Student: The target is a hexosyltransferase from Clupeocephala.

Target sequence: MVTSAPANQRARQAIRDTWGGEVGMRGLRVMTFFMVGVTSDPGLGKVLIEEARERGDLIQGRFLDTYSNLTLKTLSMLSWTRRFCPQAHFMAKVDDDVLFNPSTLLHFLNRSRNPYEQEDLYLGRVHLHVAPDRNPDSKHYLPSGAYPLSVFPDYCSGTAYVLSRSALLKISLAASASPLSTPLPPEDVFVGLCARTAGVLPSHCSLFSGGPGVPYGRCCYQAMVSIHHISPKEMLRYWTEVHTSPPCSWLRLRASLGMCKVKAMLSSALRL

Starting minibinder: MTFHERLEARGITDPKDQEFLAQLKDIDDPEELRRKIAQLEPYLTEERRAFAEAYLILSEAAKANPEFKRLAKELFQ

Predicted starting complex, target first:
Amino acid sequence: MVTSAPANQRARQAIRDTWGGEVGMRGLRVMTFFMVGVTSDPGLGKVLIEEARERGDLIQGRFLDTYSNLTLKTLSMLSWTRRFCPQAHFMAKVDDDVLFNPSTLLHFLNRSRNPYEQEDLYLGRVHLHVAPDRNPDSKHYLPSGAYPLSVFPDYCSGTAYVLSRSALLKISLAASASPLSTPLPPEDVFVGLCARTAGVLPSHCSLFSGGPGVPYGRCCYQAMVSIHHISPKEMLRYWTEVHTSPPCSWLRLRASLGMCKVKAMLSSALRL
Amino acid sequence: MTFHERLEARGITDPKDQEFLAQLKDIDDPEELRRKIAQLEPYLTEERRAFAEAYLILSEAAKANPEFKRLAKELFQ
């Protein structure tokens, strides 16, 4: 499931032409769908209807497509997957500016756990000890009246995360039992709160990028599951380079992954 | 699983690569690691050198930040 907006057709098309075109491997099927809300622009609304008829991979939720409704978009993904994909073992939530690697994810899951087991999984880049933003001028402002605690629960970054079917069901139930009073926490924090209520712990995977940008390196990008802040043009280029060049050797993959993670972490520290 | 068995499961079947990795995996001290890499110099291919240098950089960074120690150990997984 890909988080998208009505106007982001170029981002959706880049995904269809790259990792969203992957149909599966070795007994596992991969299907990519885009979730959008309703637009108030009638011309854009017509373009969306035409895109949905042509592609068959677009799902429109009954909510106005705004940044403040991003949590409603994710809840629509959970509800749609629960209702219409009961046989799905996993759901990946992915932003439309993310280069995602389904084959790397499946290999990681096979080494870490049995992907066919009915165990709770909430996998991604885990954030720890994050405080609510109490500044009224922030786009992420959350007053103490709406969330009185000084720290958020541990949660996976909203850029990309993976839910097993059991985790999806539990989080979806916790979300439907929660009052949707405004202001809501950020989308990814809200999912984390529902996961904690449901007794689903987040699992950290360093192959998901989270806060700092990961510099392009072909072997590094081959080894990662998700990299965020990728433009449509970059996504087409990087995907092509990774998948048309000879695979990097295991030694090269590990060296490149280690180095690009160091560069990303050092870049983040210098910004502080 | 043994370390050798994990390498075989990942498709790392070259005995020289397996021995190279086995000689490095238990060295946590960057100065000891630097000396070991110098001893291995006649056997370093371009790819073995890239791995050894990445491991050394992460091992040195681990002095200041424990997250780099975890990343250093992940290189062998």

All structures and effects on binding here are computational predictions, not measurements.

In the first round, binder Phe68, in helix 5, rests against target Val262 and Met265. Does Phe68Leu leave the target bound more firmly than the starting design does?

Tutor: Yes, more firmly by prediction, and it becomes the current lead. Leu68 keeps both contacts and adds target Lys261, while binder Glu46 and Glu67 gain salt bridges to target Arg252 and Arg125, respectively. The smaller hydrophobic side chain may let the helices settle together better.

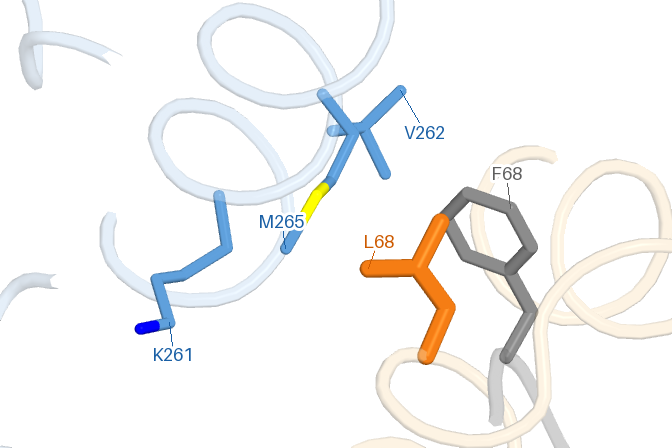
Phe68Leu, with the old side chain gray, the new one orange, and target Lys261, Val262 and Met265 blue. Each close-up shows one of several predicted models, with close polar atoms joined by dashes; some don't hold up in repeat predictions, and the text doesn't count them.

Student: Leu68 now touches target Lys261, Val262 and Met265. Does Leu68Arg make the binder stickier?

Tutor: No, it is predicted to be far less sticky, so Leu68 stays. Of those partners, arginine keeps only Met265, and binder Glu67 loses its salt bridge. A positive charge probably suits neither the hydrophobic patch nor the neighboring lysine.

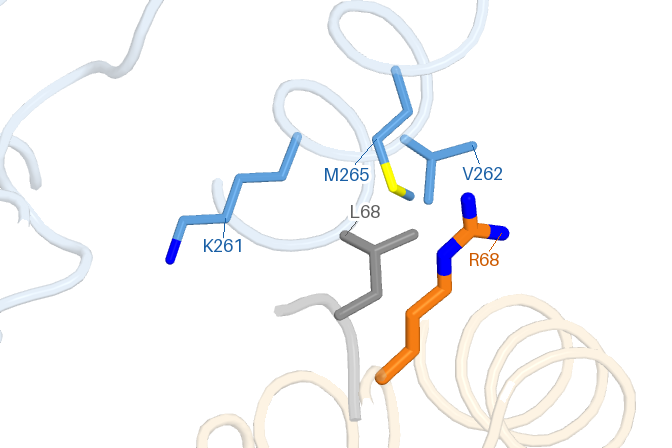
Leu68Arg beside target Lys261, Val262 and Met265.

Student: Binder Leu75, also in helix 5, leans on target Arg254. Is the effect of Leu75Phe on affinity positive, negative or null?

Tutor: Positive, as computed, and it joins the current lead. Phe75 lies against target Arg254 and Gly258, with a backbone hydrogen bond to Arg254. Glycine has no side chain, so it likely leaves a hollow that the ring can fill.

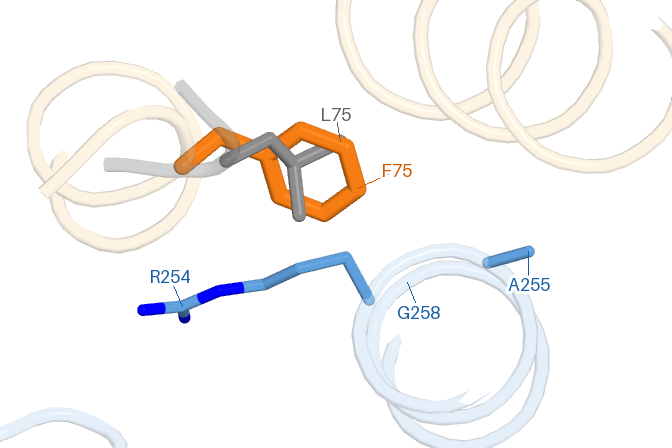
Leu75Phe beside target Arg254, Ala255 and Gly258.

Student: Phe75 covers that spot, and binder Glu74 hydrogen-bonds to target Ser206. What is the expected outcome of Glu74Arg+Phe75Glu?

Tutor: Probably greatly diminished binding, so the current lead stands. The binder can no longer be placed reliably on the target. Trading the ring for a charge is a plausible cause, but this round cannot separate the two mutations.

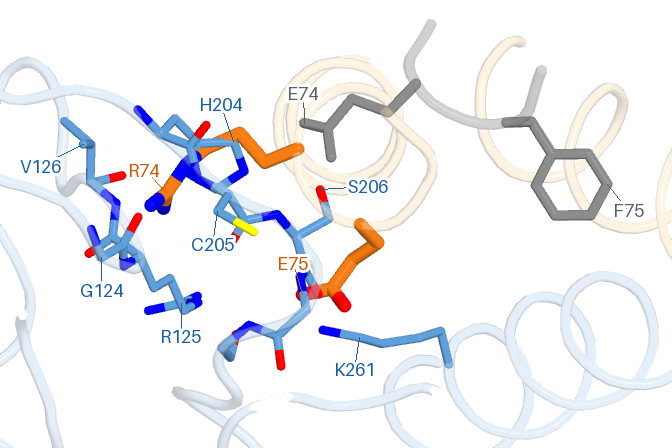
Glu74Arg+Phe75Glu laid onto the earlier design's pose, near target Arg125, His204, Ser206 and Lys261.

Student: How would you rate Phe75Asp alone, which replaces the ring lying on target Arg254 and Gly258?

Tutor: Most likely very harmful to predicted binding, and it is dropped. Again no dependable pose emerges, so changing this position is enough to upset the interface. Even beside an arginine, the site seems to prefer hydrophobic bulk to a short acid.

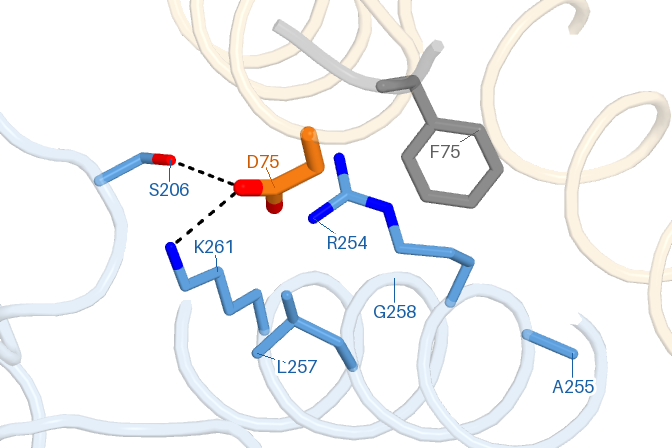
Phe75Asp among target Ser206, Arg254, Leu257 and Gly258.

Student: Binder Ile57, in helix 4, contacts target Met259 and Val262. Where does Ile57Ala stand relative to the current lead?

Tutor: About level in modelled binding, and Ile57 stays. Alanine only grazes those two residues, which suggests that bulk here contributes little.

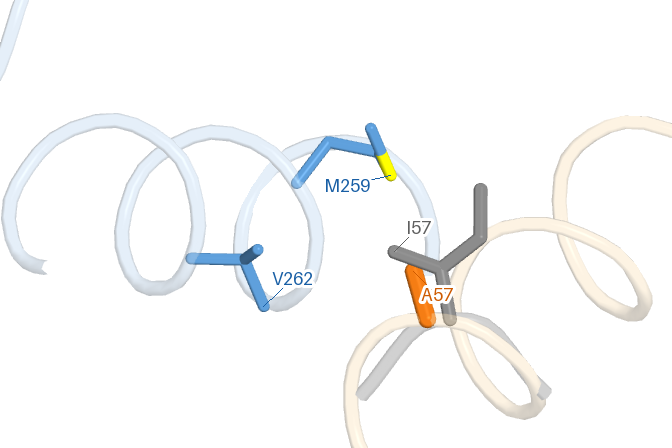
Ile57Ala beside target Met259 and Val262.

Student: Binder Glu47, in helix 4, hydrogen-bonds to target Ser249 and touches Leu251. I'm curious whether Glu47Asp holds the target more firmly.

Tutor: No, about as firmly in the prediction, so it is not adopted. The shorter acid keeps both contacts and adds a salt bridge to target Arg252. Such bridges often bring little at a surface, where water competes for the charges, and that may apply here.

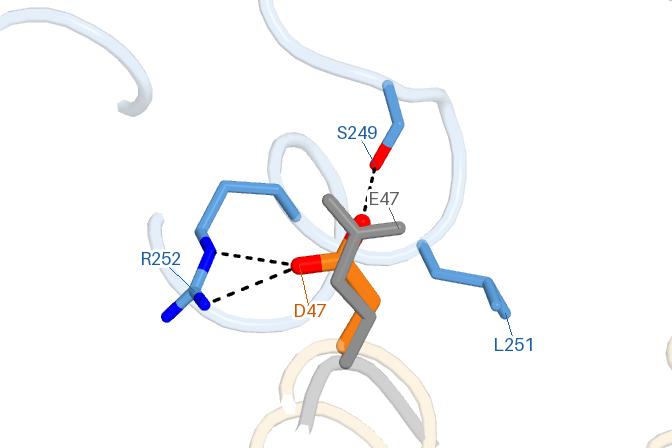
Glu47Asp beside target Ser249, Leu251 and Arg252.

Student: Gln77, at the binder's tail, makes a backbone hydrogen bond with target Arg254. Is the binder stickier with Gln77Asp?

Tutor: No, it is computed to be about equally sticky, and Gln77 remains. Asp77 loses that bond and merely brushes target Trp250, so the tail is probably not an anchor.

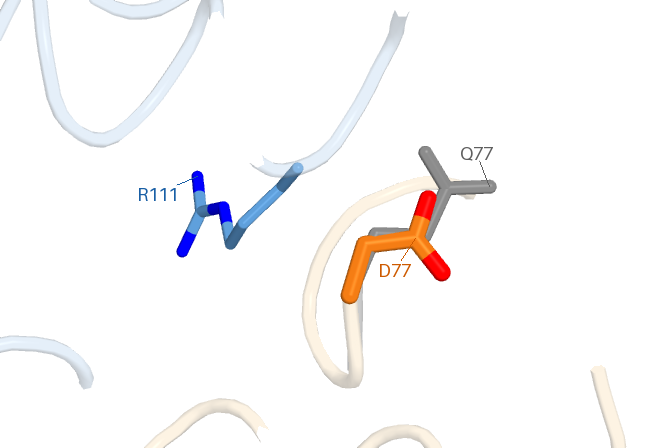
Gln77Asp shown with target Arg111.

Student: Binder Arg48, in helix 4, hardly reaches target Leu251. Does Arg48Gln have a positive, negative or null effect on affinity?

Tutor: Essentially null, by prediction, leaving the current lead unchanged. Gln48 is just as peripheral. The salt bridge between binder Glu46 and target Arg252 disappears, apparently at little cost.

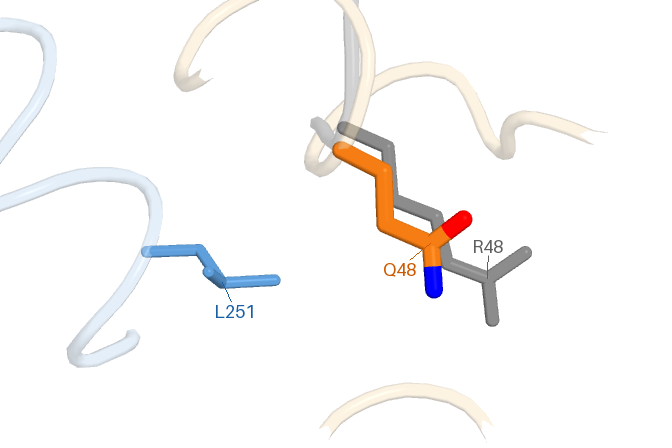
Arg48Gln beside target Leu251.

Student: Binder Phe51, in helix 4, nestles against target Trp250, Leu251 and Arg254, while Asn65, in a binder loop, touches target Met265. What should we expect from Phe51Asn+Asn65Asp?

Tutor: Much weaker binding is expected, and neither mutation is kept. There is no trustworthy pose from which to read contacts. I suspect the loss of the ring, since a small polar asparagine cannot cover the same nonpolar surface, but the new charge at 65 could also matter.

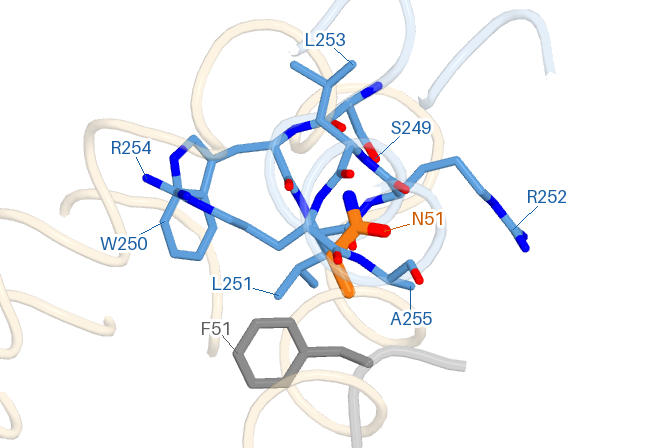
Phe51Asn laid onto the earlier design's pose, near target Trp250, Leu251 and Arg254.

Student: Binder Ala50, in helix 4, skims target Arg252 and Ala255, and binder Glu74 bonds to both the side chain and backbone of target Ser206. How do you rate Ala50Leu+Glu74Thr?

Tutor: Most likely neutral for predicted binding, so the pair is not carried forward. Leu50 still makes only glancing contact. Thr74 gives up target Ser206 and makes a backbone hydrogen bond to Arg254. The Ser206 bonds look replaceable, although the two mutations could offset each other.

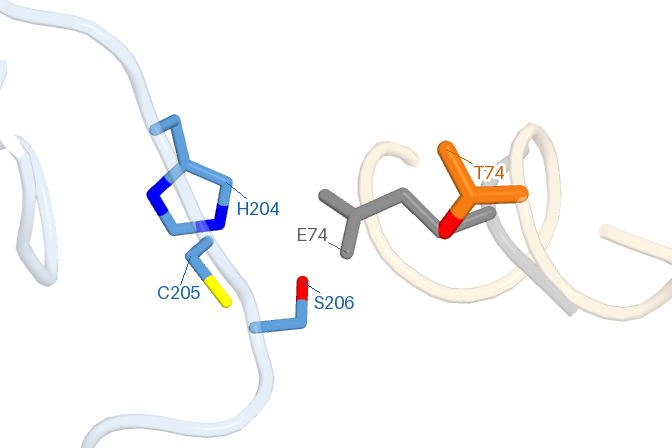
Glu74Thr beside target His204, Cys205 and Ser206.

Student: Binder Ala54, in helix 4, sits against target Ala255 and Met259, and binder Phe75 against target Arg254 and Gly258. Where does Ala54Val+Phe75Gln stand against the current lead?

Tutor: Far behind in computed binding, and it is set aside. Val54 adds target Gly258 to its contacts, but Gln75 scarcely meets the target, and binder Ile57, Ala61 and Asn65 lose packing. Valine may wedge the helices apart, glutamine may leave the ring's place unfilled, or both.

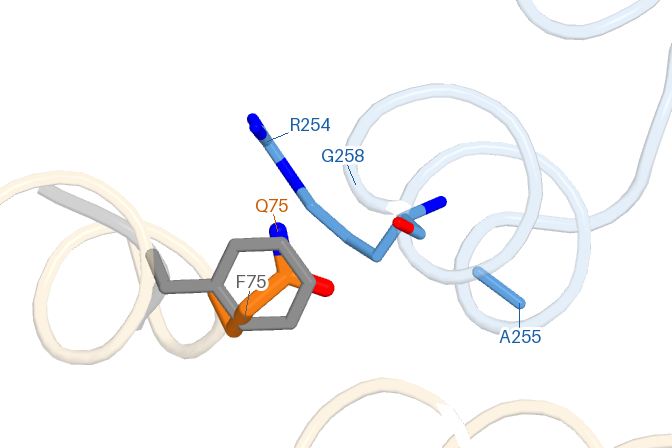
Phe75Gln beside target Arg254, Ala255 and Gly258.

Student: Back at binder Ile57, which touches target Met259 and Val262, does Ile57Val give a firmer hold?

Tutor: No, the predicted hold is about as firm, and Ile57 is retained. Valine preserves both contacts. Together with the alanine result, this suggests a position tolerant of smaller nonpolar side chains.

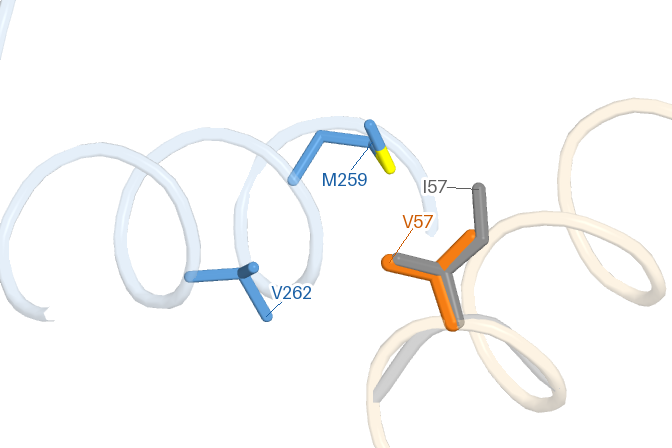
Ile57Val beside target Met259 and Val262.

Student: Binder Arg10, in helix 1, lies near the like charge of target Arg111, and Ile12, in the following loop, touches target Trp250. Does Arg10Gln+Ile12Val make the binder stickier?

Tutor: Yes, stickier as modelled, and both mutations enter the current lead. Gln10 rests against target Arg111 and Trp250 and hydrogen-bonds to the tryptophan, which Val12 still touches. Replacing charge repulsion with a hydrogen bond is a plausible explanation, though neither mutation is tested alone.

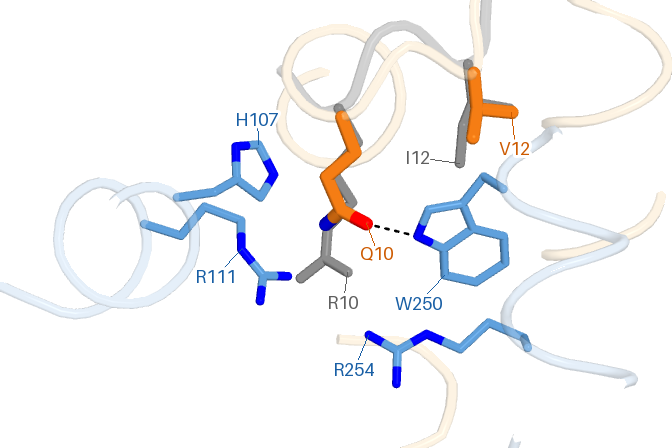
Arg10Gln+Ile12Val beside target His107, Arg111, Trp250 and Arg254.

Student: Which design is best overall?

Tutor: The one carrying Arg10Gln+Ile12Val+Phe68Leu+Leu75Phe. It is predicted to bind far better than the starting design, with a confidently modelled interface.

Final sequence: MTFHERLEAQGVTDPKDQEFLAQLKDIDDPEELRRKIAQLEPYLTEERRAFAEAYLILSEAAKANPELKRLAKEFFQ

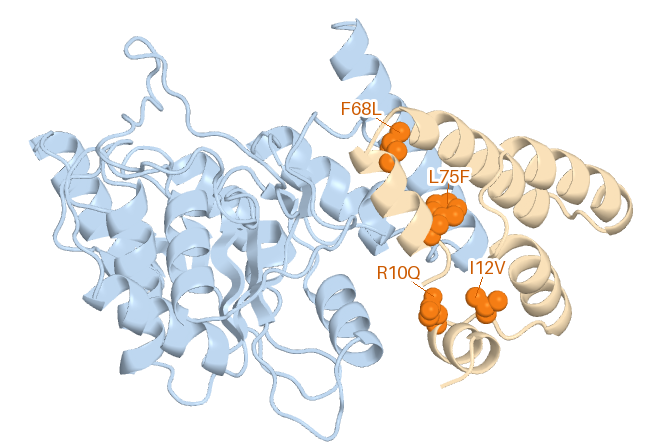
The final complex, with the target pale blue, the binder pale orange and the side chains that differ from the start as orange spheres.

Student: What does this target want from a binder?

Tutor: The predictions favor hydrophobic coverage of the target's helical stretch from Trp250 to Met265. On the binder, that means leucine at 68 against target Lys261, Val262 and Met265, and phenylalanine at 75 over target Arg254 and Gly258. They also favor keeping binder Phe51 and a small Ala54, and placing neutral Gln10 with Val12 by target Trp250, although that evidence comes from paired mutations.

Binder positions 47, 48, 57 and 77 tolerate the substitutions tried, as do 50 and 74 when changed together to leucine and threonine. An extra salt bridge does not by itself promise a gain. The predictions argue against a positive charge at 68, an acid at 75 and, less certainly, neutral polar replacements for the rings at 51 and 75.